# Side-chain changes in a minibinder against a dehydratase domain

A lone tyrosine, set on a helix among methionine, valine and basic side chains, distinguished the site examined here. The target was the dihydroxy-acid/6-phosphogluconate dehydratase C-terminal domain-containing protein from Asticcacaulis, possibly represented by just one domain. The binder was a 64-residue miniprotein with three helices.

Target sequence: MTQFTQIHCQTATTASAGFAILHGSLAPEGCVVKLDGFTVDVFDGPARVFGSTRDALDGIARGRIRACDIVIIRQDGSEITAAGLQSVADALEDADIERVTVLTDARTTGSESGAIIGQVAPGAQARGPIAYVNDDDIIHIDIAARRIDVFADIDLRRATKAQKPGKITFGAGALEKYARMVTSVTNDGLL

Starting binder sequence: MSEEERARLYRDLLYSFFNQVYQILREEFGIDPEELFELRDRIFERIEEEFKGYSVEEMEKLFQ

Folding the sequences together gives this model.
């Protein structure tokens, strides 16, 4: 019988001692999840990409991070330390931003607080998929199935784009038209 | 560009469009992330259907 865990970023707990290894399009060689940091084990979130913990802290202070975001901190030249990761976790808690996952290619100690996924492999310096994630890419995390995937063709981006590919941005009119249409279909026109 | 490369580019454009619609739904229509997670497959399927038959070039006209 399949456990039904999809309802919202709710507080239903799957927390347990230990670690899990996830694989998927974002981490083909694996990443490490400390299980006690997660109260929901299947969820989506948009990526918010930073090249350092300092940049992530600035993003939090400027109000760029919202609940359920996936904060990606990848090593684009700056070393990411355990102290830096802890500072990001503290800042998210201080700002009362719930259910944010911090995802990094840096090594983690396992003693960091909060919802952290570390050691995403291959890392950005090795031209792993994490190097080609853009802001707003939807990340899907399924801890029970051991999956971590991104709604993007990472291999295509790597083959055709430099480390800093241009963000593909659709016109506001087209986006608003389809957003309105979608809300009409999904909610009987009440949204 | 090969047919395989065109098909992959088309798919990645669908993802990019979906991801940006997702943000508008959250930011401007105020839809909770939990509800968006529940509706994701339906939203993506609807977008996929709207672009059924579009070429890569036709989709690219929607870019800025």
């Amino acid at each position: 019988m399949t456990q039904f865990t999809q309802i919202h970023c709710q507080t239903a707990t799957t927390a347990s001692a230990g670690f899990a290894i996830l694989h998927g399009s974002l981490a083909p060689e694996g990443c490490v999840v400390k299980l006690d940091g997660f109260t929901v084990d299947v969820f989506d979130g948009p990526a918010r990409v930073f090249g350092s913990t300092r940049d992530a802290l600035d993003g939090i202070a400027r109000g760029r991070i919202r609940a359920c975001d996936i904060v990606i901190i990848r090593q684009d030249g700056s070393e990411i330390t355990a102290a830096g990761l802890q500072s990001v976790a503290d800042a998210l808690e201080d700002a009362d931003i719930e259910r944010v996952t911090v995802l990094t290619d840096a090594r983690t100690t396992g003693s960091e607080s909060g919802a952290i996924i570390g050691q995403v492999a291959p890392g950005a310096q090795a031209r792993g998929p994490i190097a080609y994630v853009n802001d707003d890419d939807i990340i899907h995390i399924d801890i029970a199935a051991r999956r971590i995937d991104v709604f993007a063709d990472i291999d295509l981006r790597r083959a055709t784009k430099a480390q800093k590919p241009g963000k593909i941005t659709f016109g506001a009119g087209a986006l608003e038209k389809y957003a309105r249409m979608v809300t009409s279909v999904t909610n009987d026109g009440l949204l | 560009m090969s047919e395989e490369e065109r098909a992959r580019l088309y798919r990645d454009l669908l993802y990019s469009f979906f991801n940006q619609v997702y943000q508008i739904l959250r930011e401007e229509f105020g839809i909770d992330p939990e509800e968006l997670f529940e509706l994701r497959d339906r939203i993506f399927e609807r977008i996929e259907e709207e672009f059924k038959g579009y070429s890569v070039e036709e989709m690219e006209k929607l870019f800025q």

All structures and effects on binding were computed rather than measured, and may be mistaken.

In the starting model, the binder's first helix ran past the target's tyrosine, Y178, and reached a region containing I138, F151 and D153. Its second helix met the target strand around D44, and its tail lay along the loop from I168 to G171. Each step altered the reference, meaning the best design so far, and was compared with it.

## Step 1: Y22M

The change Y22M, in the first helix, was predicted to bind worse. The binder's tyrosine had rested against I138 on a target strand, and with methionine the model could not place the binder reliably. A flexible chain may have been a poor substitute for a broad, rigid ring. The starting design remained the reference.

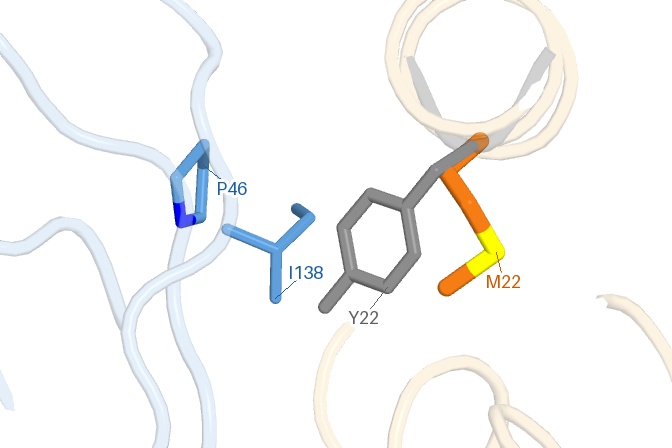
Y22M beside target P46 and I138, with the old side chain in gray, the new one in orange and target residues in blue. Only one of the repeated predictions is pictured each time, with dashes for its possible hydrogen bonds; some don't hold up in repeat predictions, and the text doesn't count them.

## Step 2: Q20K and Q23V

Together, Q20K and Q23V in the first helix made the design more likely to bind, by the model. Binder Q20 had hydrogen-bonded to the target backbone at I168 and F170. Lysine instead formed a salt bridge with target D136 and lay against F170 and Y178, plausibly suiting the site through its charged tip and long nonpolar stem. V23 stayed against D136 but gave up the glutamine's hydrogen bond to target R48. Neither change could be credited alone, and both entered the reference.

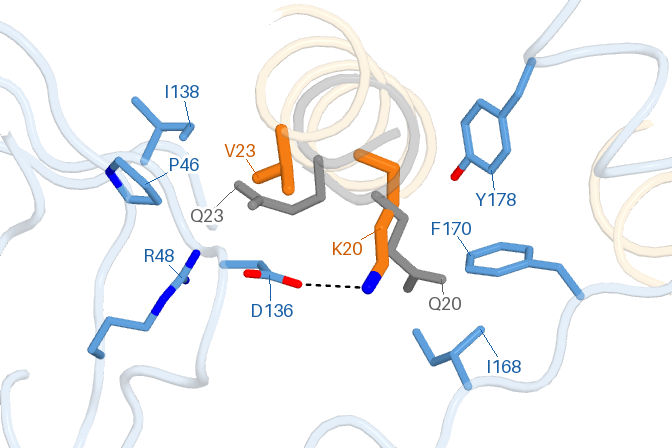
Q20K and Q23V among target R48, D136, I168, F170 and Y178.

## Step 3: E34D

Shortening an acid in the second helix, E34D, was computed to be favorable. Binder E34 had lost its salt bridge to target R99 in the previous step, and aspartate restored it. With the same charge and one methylene fewer, it probably held its carboxylate more steadily near the arginine. Binder N19 also gained a hydrogen bond to the target's I138 backbone. D34 was carried forward.

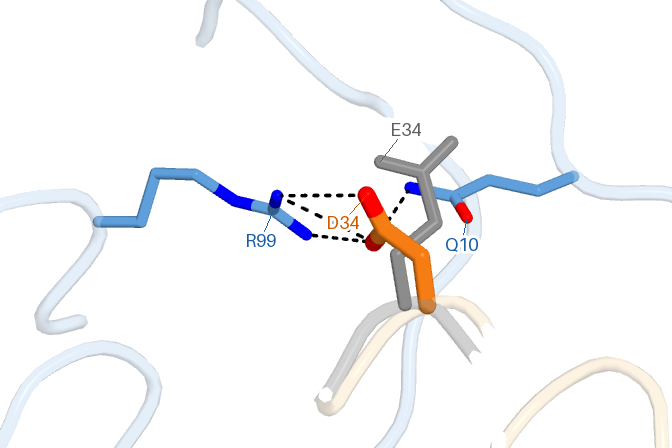
E34D with target Q10 and R99.

## Step 4: F37I

With F37I, the design was predicted to bind far worse. The phenylalanine, on the binder's second helix, had covered target V42, F43, D44 and H140. Isoleucine retained the stretch from V42 to D44 but missed H140, and binder F18 and N19 lost contacts with target I138. The shorter, branched side chain seemed unable to span this strand surface, and F37 was kept.

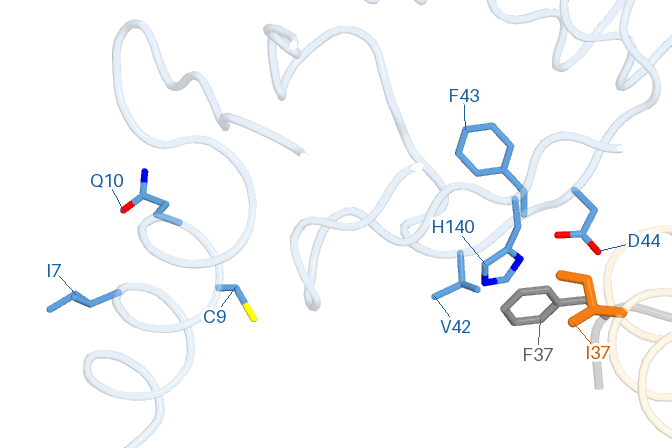
F37I facing target V42, F43, D44 and H140.

## Step 5: N19H and F44V

The pair N19H and F44V was computed to be strongly unfavorable and was discarded. Binder N19, in the first helix, had nestled against target D137 and I138 and hydrogen-bonded to the backbone of I138 and F151. The variant had no dependable bound arrangement. Histidine may have been too bulky for that fit, although binder F44, which made no lasting target contact, could have mattered to the fold.

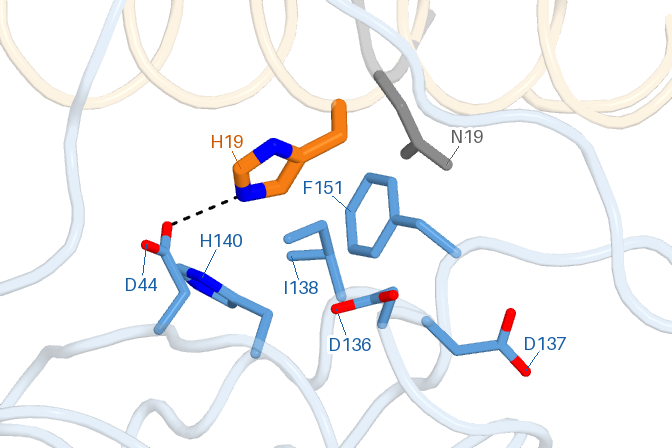
N19H near target D137, I138 and F151.

## Step 6: I24V and F37Y

By the model, I24V with F37Y was much less likely to bind. Valine, in the first helix, lost the isoleucine's contact with target Y178. Binder Y37 still met target V42, D44 and H140, but no longer F43. Either the smaller side chain at 24 or the added hydroxyl at 37 could have disturbed the fit. The reference stood.

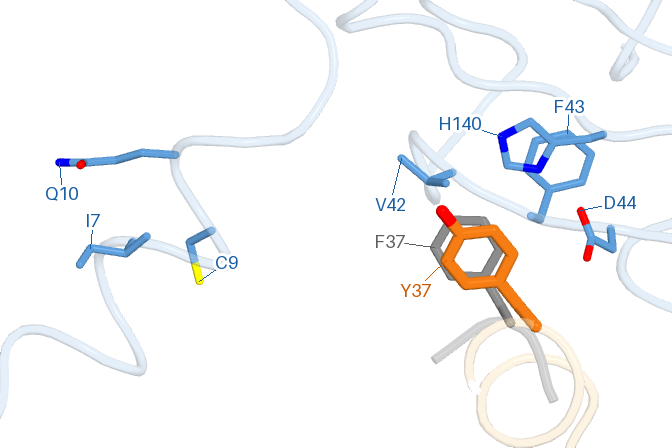
F37Y beside target V42, F43, D44 and H140.

## Step 7: R40T and L62I

A design carrying R40T and L62I was predicted to bind much worse and was set aside. Binder R40, in the second helix, had formed a salt bridge with target D44, hydrogen-bonded to H140 and leaned on F151. Threonine, short and uncharged, only grazed D44. In the third helix, I62 retained target K177 but lost the leucine's contacts with G173 and A174 and its backbone hydrogen bond to G171. Either loss could have been costly.

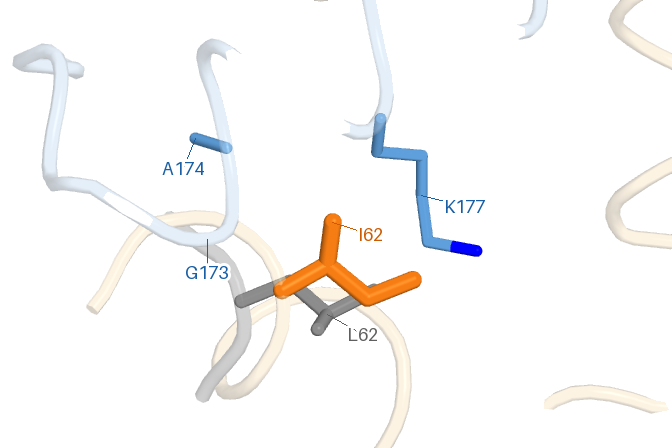
L62I with target G173, A174 and K177.

## Step 8: F44H and E50A

F44H and E50A, both in the second helix, were computed to be unfavorable together. Binder E50 had formed salt bridges with target K177 and R180, whereas alanine retained only the contact with M181. H44 merely brushed target F151. Removing an acid from this basic patch offered the simplest explanation, though the histidine might have contributed. Neither change was kept.

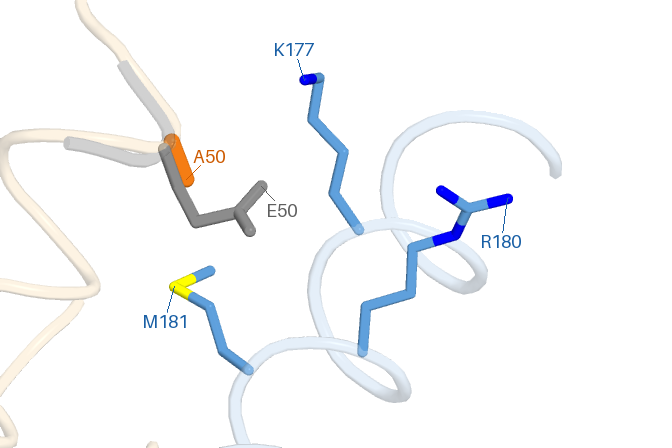
E50A opposite target K177, R180 and M181.

## Step 9: D12S and F37P

Combining D12S with F37P left the design far less likely to bind, by the model. Binder D12, in the first helix, had hydrogen-bonded to the target's D153 backbone and rested against L156; serine scarcely reached either. Proline lost the phenylalanine's hold on the target strands and, lacking an amide hydrogen, may also have distorted the second helix. The reference was retained.

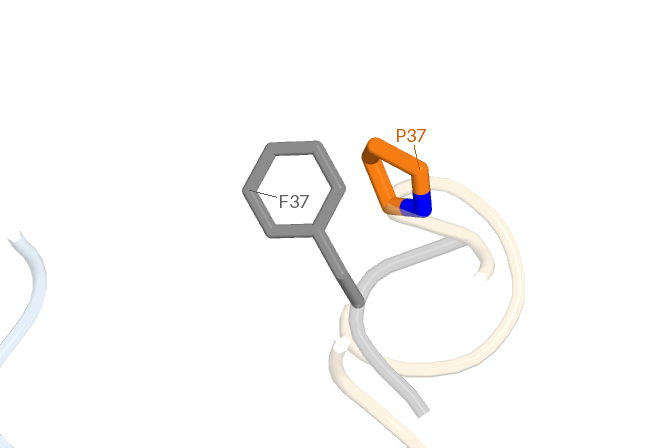
F37P, with the old binder laid onto the new pose and no target residue close enough to draw.

## Step 10: V23Q and F29L

The first-helix changes V23Q and F29L were predicted to bind worse and were dropped. Binder Q23 regained its hydrogen bond to target R48, but L29 only skimmed V182, which the phenylalanine had rested against. Binder N19 also lost its hydrogen bonds to the target backbone. The recovered bond apparently did not offset these losses.

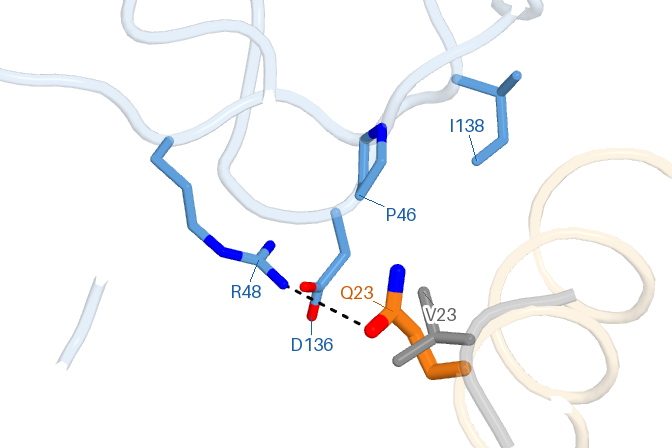
V23Q near target P46, R48, D136 and I138.

## Step 11: R11L and S16Y

The model found R11L with S16Y, again in the first helix, strongly unfavorable. Binder position 11 had no persistent target contact in either form. S16 had lightly touched target I168 and F170, and tyrosine only grazed K164 and I168. Binder E27 lost contact with target R66, perhaps reflecting a shifted helix, but the local contacts did not explain so large an effect. The reference was unchanged.

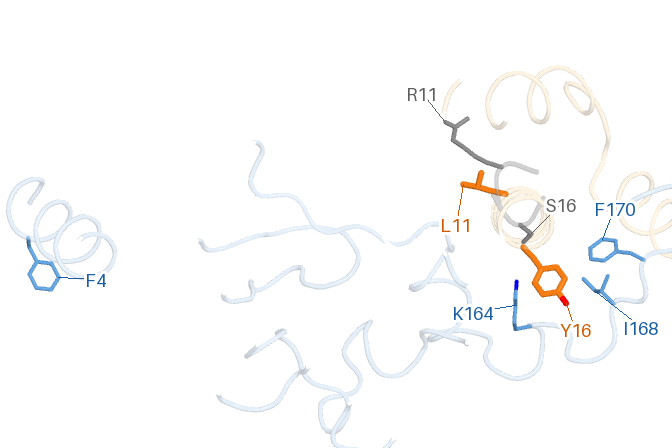
S16Y and R11L with target K164, I168 and F170.

## Step 12: N19K and E38F

N19K together with E38F was predicted to bind far worse, and the pair was rejected. No reliable complex emerged. Binder E38, in the second helix, had not engaged the target consistently, so suspicion fell on the loss of N19 and its hydrogen bonds to the target backbone. This echoed step 5, although neither step changed N19 alone.

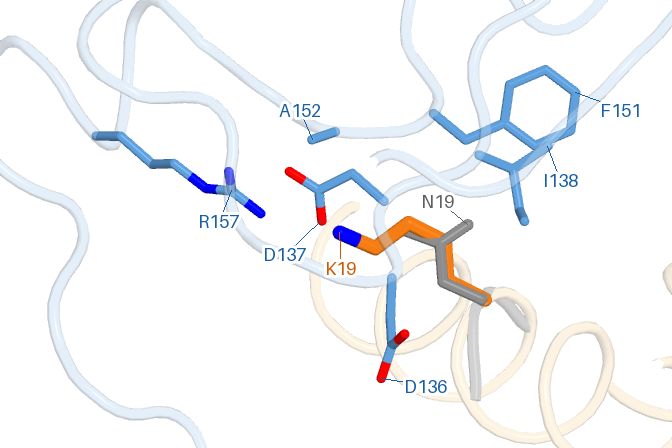
N19K, with the variant laid onto the earlier design's pose, near target D137, I138 and F151.

## Step 13: L9I and I24T

With L9I and I24T in the first helix, the design was predicted to bind better. Binder I9 settled against target L156, which leucine had only brushed. T24 preserved the contact with target Y178 and added a hydrogen bond to it. The similarly sized valine had lost that contact in step 6, suggesting a role for the hydroxyl, though neither substitution was tested alone. I9 and T24 joined the reference.

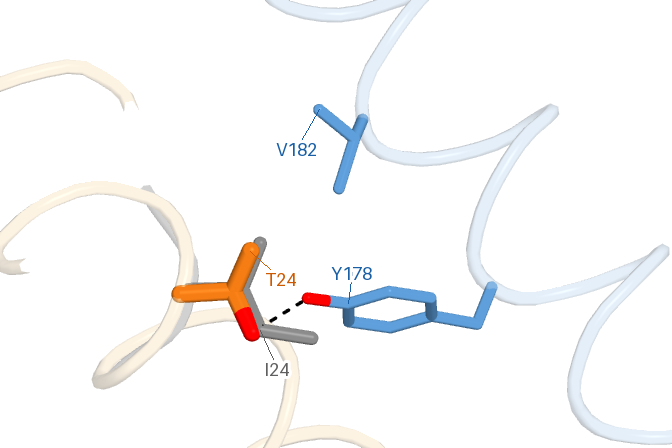
I24T beside target Y178 and V182.

## Step 14: Y10R and E35T

Y10R and E35T left the design about as likely to bind as before, by the model. Binder position 10, in the first helix, remained unengaged. In the second helix, T35 made glancing contact with target L190 and L191, where glutamate had made nothing lasting. Both positions appeared peripheral, and the reference stayed in place.

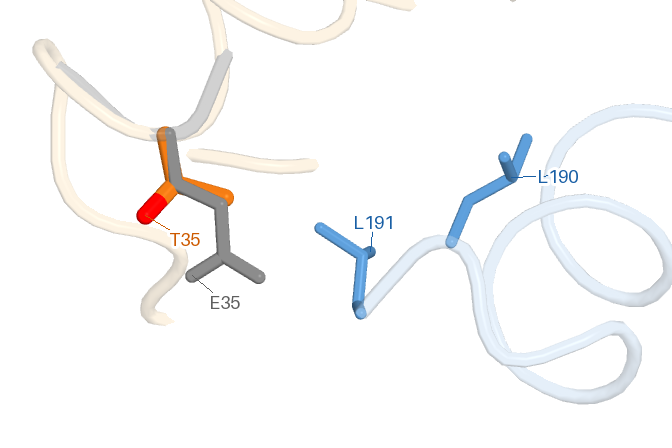
E35T near target L190 and L191.

## Step 15: R8F and F63E

The combination of R8F and F63E was computed to be highly unfavorable, and the binder's position became uncertain. Binder R8, in the first helix, had formed a salt bridge with target D153, while F63, in the tail, had lain against I168, F170 and A174. The changes removed a complementary charge and introduced an acid at a nonpolar patch, either of which might have sufficed. Both were discarded.

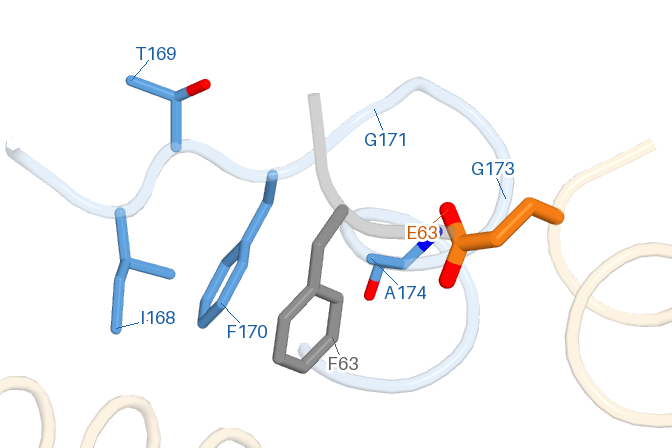
F63E, with the variant laid onto the earlier design's pose, near target I168, F170 and A174.

## Step 16: R8E and Q64M

A variant with R8E and Q64M was predicted to bind much worse and was not adopted. Binder E8 placed a negative charge near target D153, replacing attraction with probable repulsion, although binder R11 took up a salt bridge to that aspartate. At the binder's C-terminus, M64 lost the backbone hydrogen bond to target T169. The pairing left the individual costs unresolved.

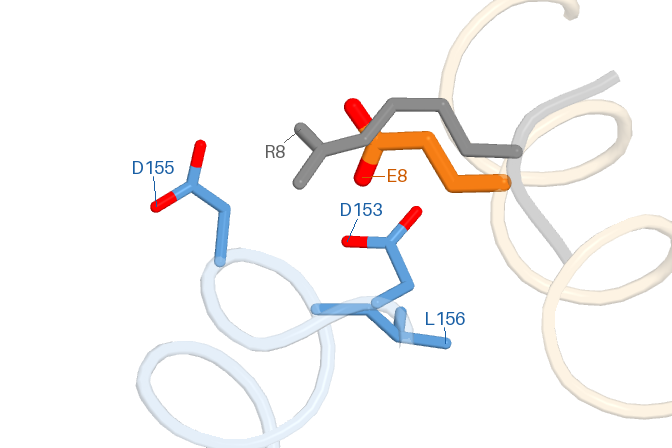
R8E near target D153, D155 and L156.

## The resulting design and what the target favored

The best design came from step 13 and carried L9I, Q20K, Q23V, I24T and E34D. It was predicted to bind far better than the start, with a confidently modelled interface.

Final binder sequence: MSEEERARIYRDLLYSFFNKVYVTLREEFGIDPDELFELRDRIFERIEEEFKGYSVEEMEKLFQ

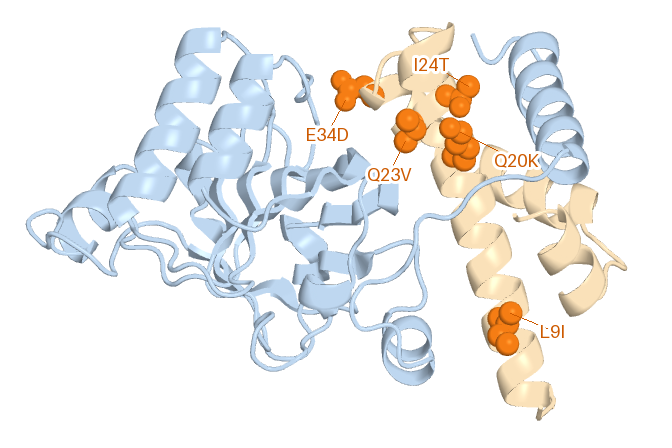
The final complex, with the target in pale blue, the binder in pale orange and side chains that differ from the start as orange spheres.

Single changes gave the clearest evidence. The predictions favored the binder's F37 across target V42 to D44 and H140, its Y22 against I138, and the short acid D34 opposite R99.

Paired changes suggested further charge matching, with binder R8 at target D153, R40 at D44, and E50 at K177 and R180. Compact polar side chains appeared suited to hydrogen bonding, with binder D12 and N19 at the target backbone and T24 at Y178. Nonpolar contacts came from binder I9 at target L156, V23 at D136, F29 at V182, and L62 and F63 around F170 and A174. Binder K20 still lay against target F170 and Y178, although its salt bridge was absent from the final model.

On balance, the predictions argued against replacing the interface's aromatic residues, enlarging binder N19, removing paired charges, or directing an acidic side chain at the carboxylate of target D153.